The starting design is an antibody Fv, modelled against an HTH AraC/XylS-type domain-containing protein from Adhaeribacter arboris.

Target: MRYHSGDQIREACRRLMITNGQMTMTDLAYHTNMPLRTLERQFTERVGVSPKLFARFKRFHQALALMNYPKPATWTDIALTCGYYDQAHFIKEFKTFSNQSPTTYCPSEFLLYNQMVLYRNFISF

Starting Fv: VH: EVQLQQSGPELVKPGASVKMSCKASGYNFTVYDMHWVKQKPGQGLEWIGYIFPGDGSTKYNEKFKGKATLTSDKSSSTAYMELSSLTSEDSAVYYCARDAIMDYWGQGTLVTVSA VL: DIVMTQSPATLSVTPGDRVSLSCRASQSIDDELHWYRQKSHESPRLLIKYANKLESGIPSRFSGSGSGSDFTLSINSVEPEDVGVYYCQNLYGPPPTFGSGTKLEIK

Predicted starting complex, target first:
Amino acid sequence: MRYHSGDQIREACRRLMITNGQMTMTDLAYHTNMPLRTLERQFTERVGVSPKLFARFKRFHQALALMNYPKPATWTDIALTCGYYDQAHFIKEFKTFSNQSPTTYCPSEFLLYNQMVLYRNFISF
Amino acid sequence: EVQLQQSGPELVKPGASVKMSCKASGYNFTVYDMHWVKQKPGQGLEWIGYIFPGDGSTKYNEKFKGKATLTSDKSSSTAYMELSSLTSEDSAVYYCARDAIMDYWGQGTLVTVSA
Amino acid sequence: DIVMTQSPATLSVTPGDRVSLSCRASQSIDDELHWYRQKSHESPRLLIKYANKLESGIPSRFSGSGSGSDFTLSINSVEPEDVGVYYCQNLYGPPPTFGSGTKLEIK
Repeated sequence: MRYHSGDQIREACRRLMITNGQMTMTDLAYHTNMPLRTLERQFTERVGVSPKLFARFKRFHQALALMNYPKPATWTDIALTCGYYDQAHFIKEFKTFSNQSPTTYCPSEFLLYNQMVLYRNFISF
Repeated sequence: EVQLQQSGPELVKPGASVKMSCKASGYNFTVYDMHWVKQKPGQGLEWIGYIFPGDGSTKYNEKFKGKATLTSDKSSSTAYMELSSLTSEDSAVYYCARDAIMDYWGQGTLVTVSA
Repeated sequence: DIVMTQSPATLSVTPGDRVSLSCRASQSIDDELHWYRQKSHESPRLLIKYANKLESGIPSRFSGSGSGSDFTLSINSVEPEDVGVYYCQNLYGPPPTFGSGTKLEIK
């Protein structure tokens, strides 16, 4: 099997972006014609973070978008829509990526932080 | 609770086509692949292909290119498989299964091709 | 295509026996080997993923081992409800392929 790693990793990123991080690693590996271990290694090498971490960040980004809607969703609604296991899992992941709880979240302060994190740590094509 | 509900059995004549359905519930239909698997009576399992409902992209086993066509409808959370130019070799139970790991399966659709 | 060879074809056992089912791939597939059980008139059910990871809801009497090209499914004390056909599946290279199955039956 020949691998064109640039094209395959770009496809992996696209799939994670359009699913807001909800595509499973098994499906992602199969879509890219790569064994899972090879996908993890090459994705990390080219993107700078694991595909699982990239997916977690995309899921968090979707959660931010839902929190900023004019009609606020409950934490349970956000968790279910974004593919978190439950509200507790969502809150834990939110704190991991934002250093804030969802209750104390400051949109203007976080927007700047989010752009800096994306630019420096998670978006490399 | 994840469920995959397949359409009922089909009795069809050689040369005809059949279209079967797989209705998903209990999860986000658009972010998981839907795989299809063939099982002839008393025989093993053979992978047909998948569809990704998120963008409609498909991949087929070479053996089934031209035989099977996979589609989906996001609004009804339903995947479809159409088999064309049926022969007796197409008589089998056809399963839908979620994800490449196939963690959830439908109950199967029996297709019988008989003159 | 990667050929998956299962043995034995049929295994007749007494409840309480420890059994092992063999699966061999025609080339190395690392740990991309998955096990399913199909009871009579039912669809297959995932038991073990990535050679040795037990799927949620599957009894702990089931275990898997192996890597590369040789894999084993073990049941440490067979129960009557374990009757069925066991399939191994390669997910390493396209297309995914299944073994011919091992039929487990009670004497």

Residues are numbered sequentially along each chain, with HC marking the heavy chain and LC the light. HC CDR-H2 faces the target helix carrying Arg14 and Arg15, while CDR-H1 and CDR-H3 meet the stretch from Thr24 to His31. The target's Tyr30 lies between the two chains, and the LC reaches on to the target's Pro35 and Leu36.

All structures and binding effects here are computed, not measured. Each candidate is compared with the reference, meaning the best design so far.

## Candidate 1: HC Asp33Tyr

HC Asp33Tyr is a large predicted loss for binding. In CDR-H1, the aspartate hydrogen-bonds to the target's His31 and makes a backbone hydrogen bond with Asp27, despite their like charges. The tyrosine version cannot be placed reliably on the target, perhaps because the ring needs more room than this spot offers.

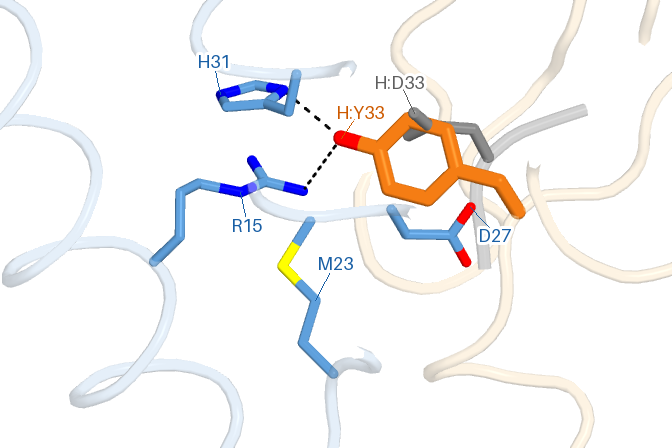
HC Asp33Tyr near the target's Asp27 and His31, with the old side chain gray, the new one orange and target residues blue. Throughout, dashed lines are the polar contacts of just the one model drawn; only those that persist from model to model count as bonds in the text.

## Candidate 2: HC Lys59Glu

HC Lys59Glu is predicted to underperform the reference. This CDR-H2 lysine only grazes the target's Tyr30 and Asn33, yet reversing its charge leaves no dependable bound structure. Such light contacts do not explain the loss.

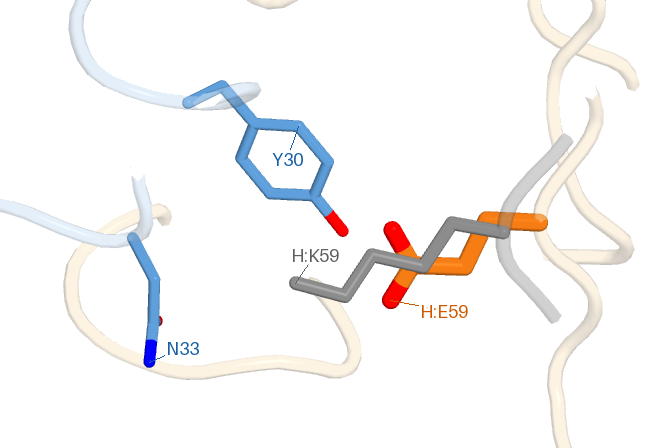
HC Lys59Glu beside the target's Tyr30 and Asn33.

## Candidate 3: LC Glu32Asp

Against the target, LC Glu32Asp makes for an essentially unchanged binder in prediction. The CDR-L1 glutamate hydrogen-bonds to the backbone of target Leu36, whereas the shorter aspartate merely brushes Pro35 and Leu36. LC Leu91 also loses its packing against target Tyr30. Neither contact seems decisive here, and the glutamate stays.

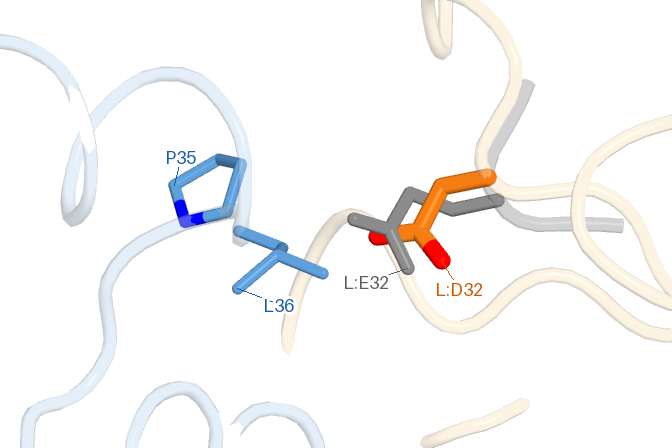
LC Glu32Asp beside the target's Pro35 and Leu36.

## Candidate 4: HC Phe52Tyr + Ala100Tyr

HC Phe52Tyr + Ala100Tyr is a heavy loss for predicted binding. HC Phe52 lies against the target's Arg15, Ile18, Thr19, Met23 and His31. HC Ala100, in CDR-H3, sits against target Thr26 and Tyr30, with a backbone hydrogen bond to Asp27. No convincing complex emerges for the pair. A hydroxyl in a partly greasy patch or a ring in alanine's small space could each be responsible.

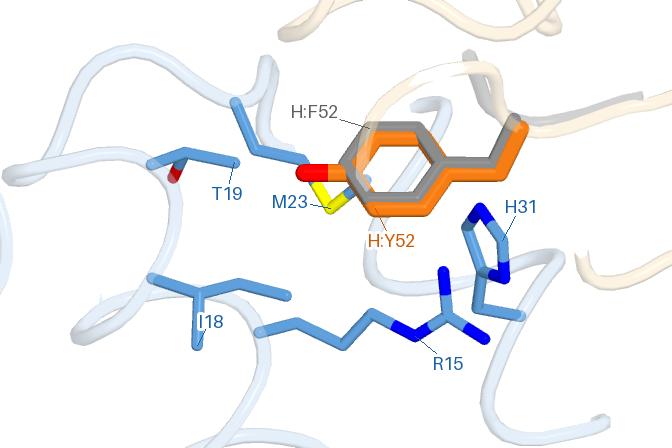
HC Phe52Tyr, laid onto the earlier design's pose, among the target's Arg15, Ile18, Thr19, Met23 and His31.

## Candidate 5: HC Asp33Ser

HC Asp33Ser outperforms the reference in the model. Serine keeps the backbone hydrogen bond with target Asp27 and adds another hydrogen bond to it, while giving up His31. Offering a hydroxyl to a carboxylate, in place of a second negative charge, plausibly helps in this setting. Elsewhere, HC Asn28 gains a hydrogen bond to the backbone of target Leu80, and some HC packing is lost. This becomes the reference.

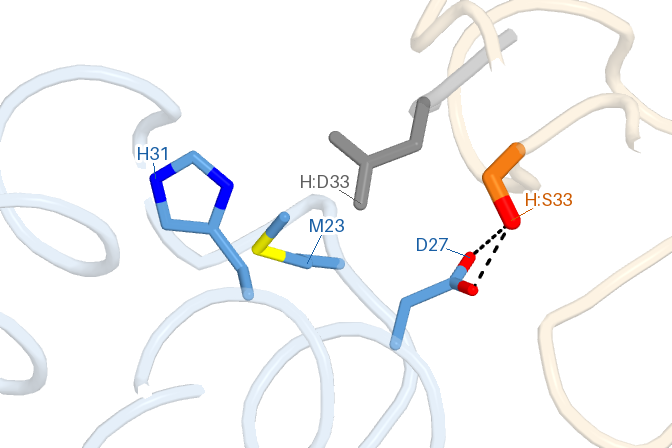
HC Asp33Ser near the target's Met23, Asp27 and His31.

## Candidate 6: HC Asn28Asp + Ile101Leu

HC Asn28Asp + Ile101Leu makes for a much worse predicted binder, with no trustworthy placement on the target. Aspartate lacks the amide donor that may underlie HC Asn28's bond to the backbone of target Leu80. HC Ile101 only skims target Thr26, though leucine's different branching might disturb CDR-H3. The two effects cannot be separated.

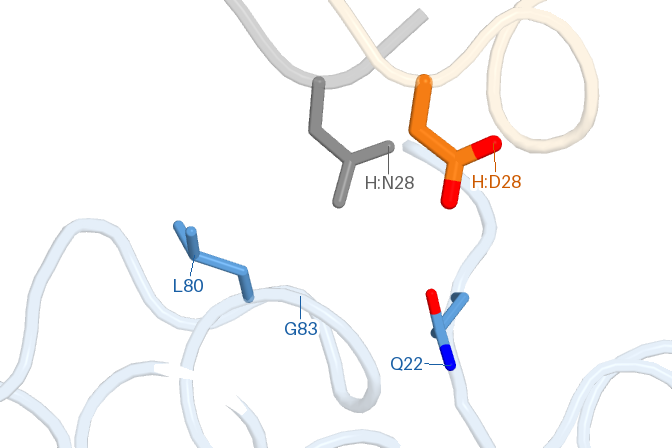
HC Asn28Asp near the target's Gln22, Leu80 and Gly83.

## Candidate 7: HC Asn28Ile + Asp55Ser

HC Asn28Ile + Asp55Ser is a large computed loss for binding, again without a reliable complex. Isoleucine has no polar group for the backbone of target Leu80, and serine cannot replace HC Asp55's salt bridge with target Arg15. Both candidates that replace HC Asn28 fare badly, but each carries a second mutation, so the cause stays open.

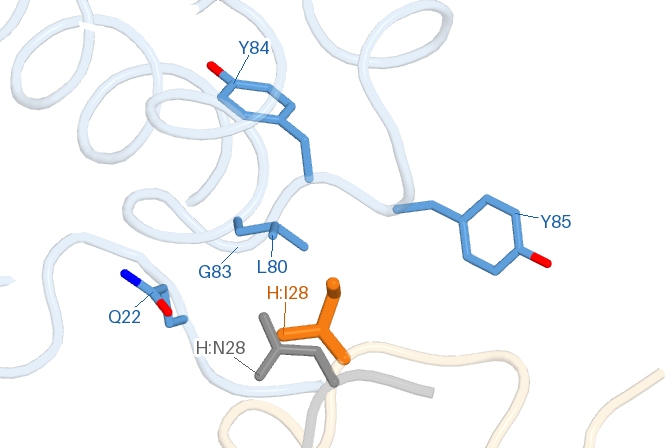
HC Asn28Ile near the target's Gln22, Leu80, Gly83, Tyr84 and Tyr85.

## Candidate 8: LC Pro94Tyr

LC Pro94Tyr is predicted to match the reference. The CDR-L3 proline sits at the fringe of the target's Arg2, Tyr30 and Asn33, and the tyrosine only grazes Tyr30. The larger ring apparently finds little to grip, and proline is retained.

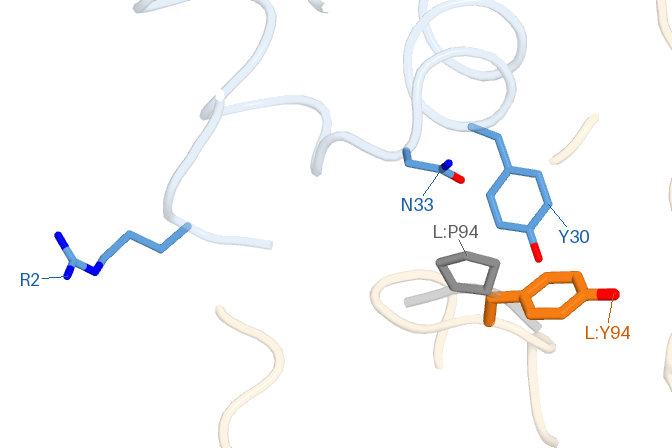
LC Pro94Tyr near the target's Arg2, Tyr30 and Asn33.

## Candidate 9: LC Gly93Leu + Pro96Ser

Against the target, LC Gly93Leu + Pro96Ser makes for a better predicted binder. The glycine hardly reaches target Arg2, but leucine rests on the target loop of Asn33, Met34 and Pro35. At LC position 96, proline's packing against target Tyr30 gives way to a backbone hydrogen bond with it. LC Pro94 also settles against Tyr30, while HC Tyr50 loses its hydrogen bond to target His31.

New nonpolar contact and a more adaptable CDR-L3 could both contribute, and neither mutation is tested alone. Both enter the reference.

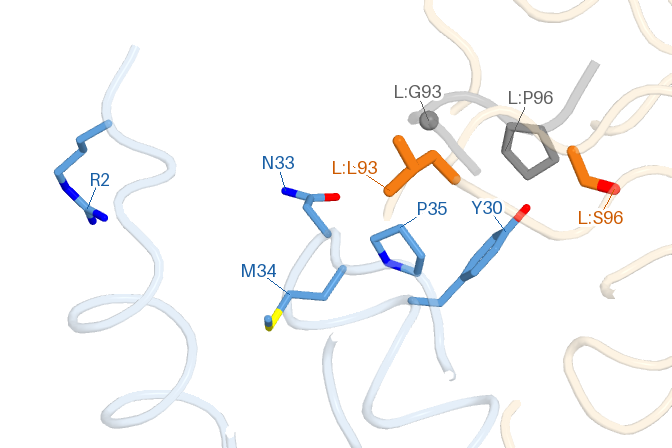
LC Gly93Leu + Pro96Ser with the target's Arg2, Tyr30, Asn33, Met34 and Pro35.

## Candidate 10: LC Pro94Ser

LC Pro94Ser is a loss for modelled binding. Serine keeps proline's contact with target Tyr30 and adds a backbone hydrogen bond with target Asn33, but HC Lys59 loses its own hydrogen bond to that asparagine. The exchange may be a poor one. Since tyrosine was tolerated here in the earlier loop, proline is not always required.

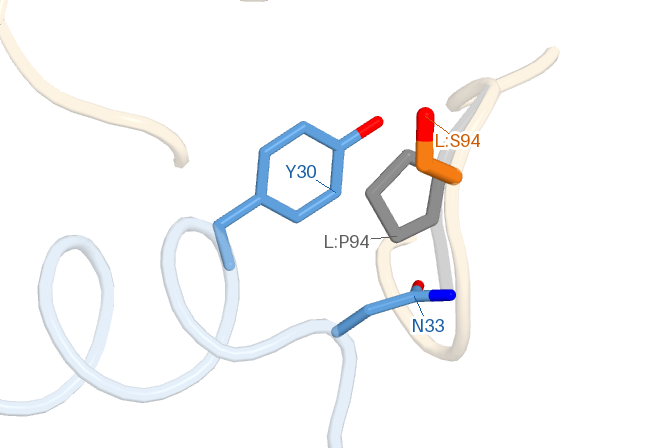
LC Pro94Ser beside the target's Tyr30 and Asn33.

## Candidate 11: LC Asn90Ser

LC Asn90Ser comes out level with the reference in prediction. Either side chain at this CDR-L3 position has only marginal contact with target Tyr30, which probably explains the indifference. LC Tyr50 picks up packing against target Thr26 without evident benefit, and the asparagine stays.

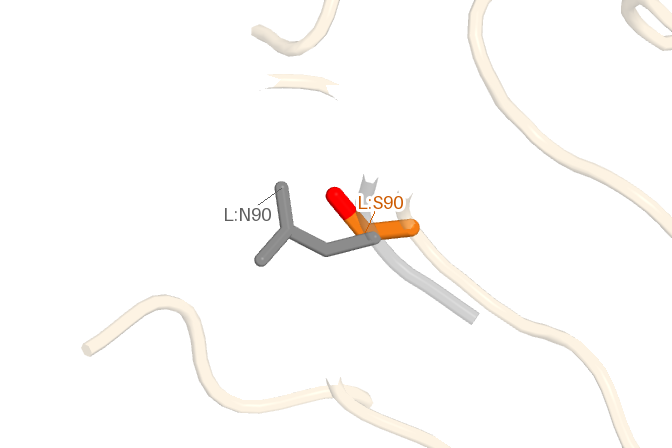
LC Asn90Ser, with no target residue close enough to be drawn.

## Candidate 12: HC Tyr50Leu + LC Leu91Val

HC Tyr50Leu + LC Leu91Val leaves the expected strength of the binder about the same. Both positions still press against target Tyr30, and the valine adds a backbone hydrogen bond with it. HC Phe52 and Lys59 gain packing, while HC Trp47 and LC Ser96 lose contacts with Tyr30. The pocket seems able to rearrange around smaller nonpolar residues. Neither mutation is kept.

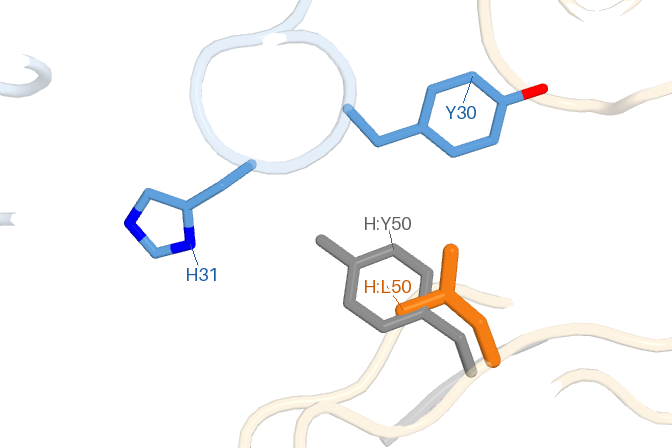
HC Tyr50Leu beside the target's Tyr30 and His31.

## Candidate 13: LC Tyr92Phe

LC Tyr92Phe is binding-neutral in the model. Both rings lie against target Pro35, suggesting that this CDR-L3 contact depends on the aromatic surface and has little use for the hydroxyl. The reference keeps its tyrosine.

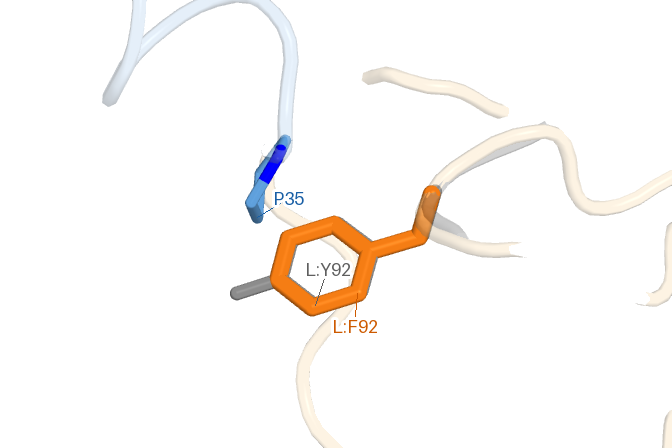
LC Tyr92Phe beside the target's Pro35.

## Candidate 14: HC Ser57Asp

HC Ser57Asp is predicted to outperform the reference. In CDR-H2, serine's hydrogen bond to target Arg15 becomes a salt bridge, and pairing a carboxylate with that positive charge is the likely benefit. HC Tyr50 and Phe52 also gain packing against target His31. The bond from HC Asn28 to target Leu80 disappears, so it seems dispensable here. This is the new reference.

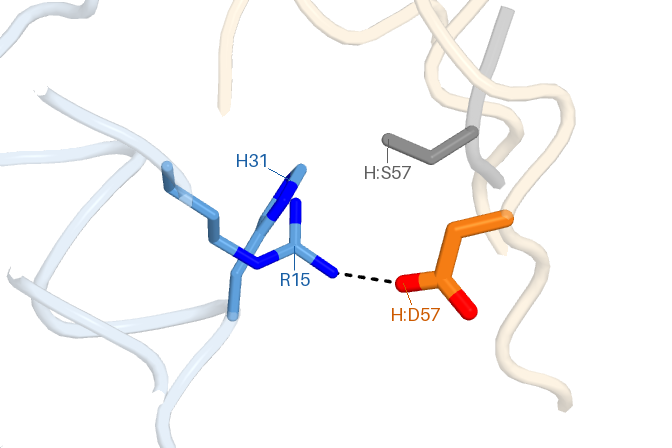
HC Ser57Asp near the target's Arg15 and His31.

## Candidate 15: HC Asp57Gln + Asp99Phe

Against the target, HC Asp57Gln + Asp99Phe makes for a far worse binder in prediction. Glutamine gives up the salt bridge with target Arg15 and leans on His31. In CDR-H3, phenylalanine trades a hydrogen bond to target Thr24 for packing against Thr26. It also removes a negative charge near target Asp27, but any relief appears outweighed by the lost polar contacts and reduced packing nearby. Either mutation could dominate.

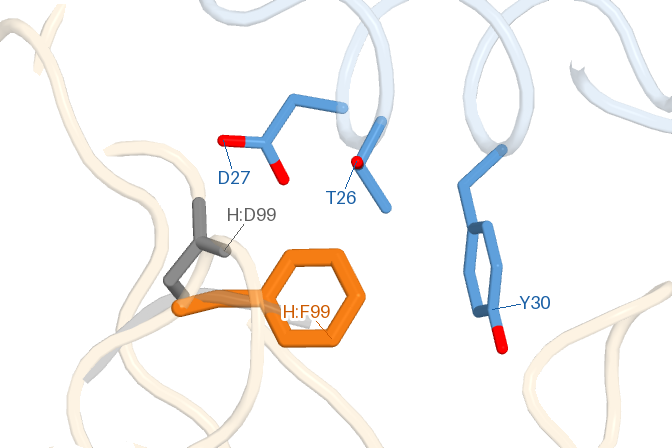
HC Asp99Phe, with the old binder laid onto the new pose, near the target's Thr26, Asp27 and Tyr30.

## Candidate 16: HC Ser33Asp

HC Ser33Asp is neutral for predicted binding. The restored aspartate again faces the like charge of target Asp27, but recovers its hydrogen bond to His31, as does HC Tyr50. Other hydrogen bonds shift in both directions. Serine's earlier advantage therefore seems to depend on the surrounding design, though it remains in the reference.

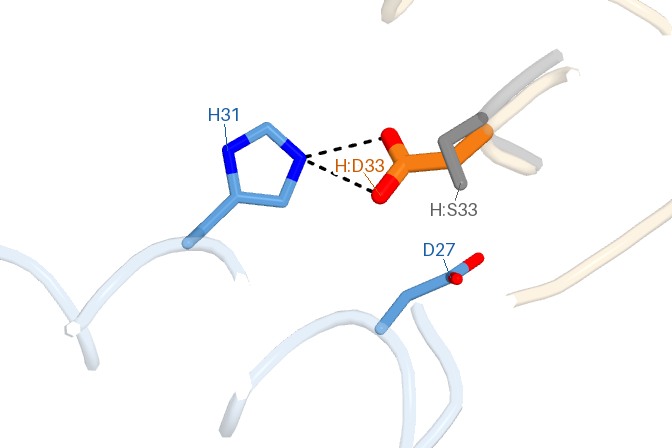
HC Ser33Asp beside the target's Asp27 and His31.

## Candidate 17: HC Asp57Arg + Asp99Ser

HC Asp57Arg + Asp99Ser is predicted to fall far short of the reference and yields no credible bound structure. Arginine puts a positive charge where aspartate paired with target Arg15, so repulsion is plausible. Serine may also fail to preserve HC Asp99's hydrogen bond to target Thr24. Once again, the two positions change together and cannot be judged separately.

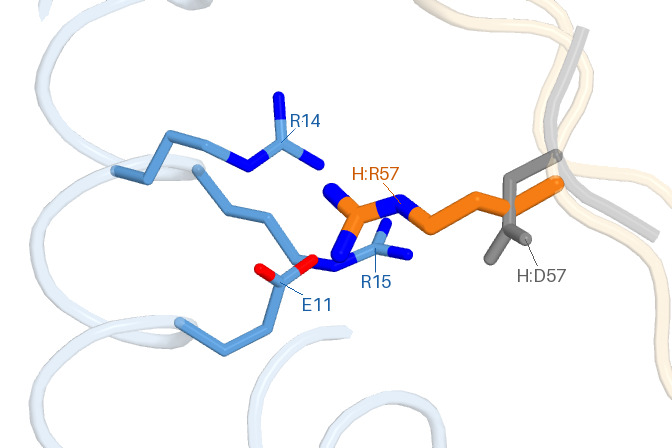
HC Asp57Arg, laid onto the earlier design's pose, near the target's Glu11, Arg14 and Arg15.

## What this target wants

The best design is candidate 14, carrying HC Asp33Ser + Ser57Asp and LC Gly93Leu + Pro96Ser. It is predicted to bind far better than the start, with moderate confidence in the modelled interface.

Final Fv: VH: EVQLQQSGPELVKPGASVKMSCKASGYNFTVYSMHWVKQKPGQGLEWIGYIFPGDGDTKYNEKFKGKATLTSDKSSSTAYMELSSLTSEDSAVYYCARDAIMDYWGQGTLVTVSA VL: DIVMTQSPATLSVTPGDRVSLSCRASQSIDDELHWYRQKSHESPRLLIKYANKLESGIPSRFSGSGSGSDFTLSINSVEPEDVGVYYCQNLYLPPSTFGSGTKLEIK

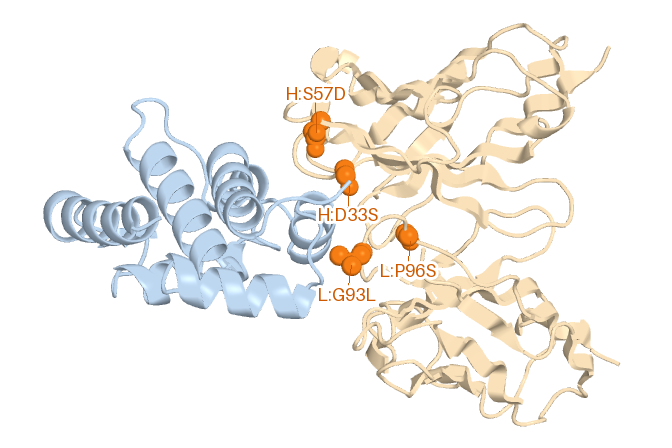
The final complex, with the target pale blue, the binder pale orange and side chains that differ from the start as orange spheres.

The predictions favor an acidic partner for target Arg15, supplied by HC Asp57, and a small polar residue at HC position 33 facing target Asp27. Serine helps there early on, and aspartate does as well in the finished design.

Target Tyr30 sits in a largely aromatic and nonpolar pocket that includes HC Trp47, Tyr50 and Ala100 and LC Leu91 and Pro94. Beside it, the predictions favor LC Leu93 together with Ser96, covering the target's Asn33 to Pro35 loop and hydrogen-bonding to Tyr30. Either tyrosine or phenylalanine serves at LC position 92.

The mutations to avoid on their own predicted showing are tyrosine at HC position 33, glutamate at HC position 59 and serine at LC position 94. HC Asn28, Phe52, Asp55, Asp99, Ala100 and Ile101 are prudent to keep, although the evidence for each comes only from paired mutations.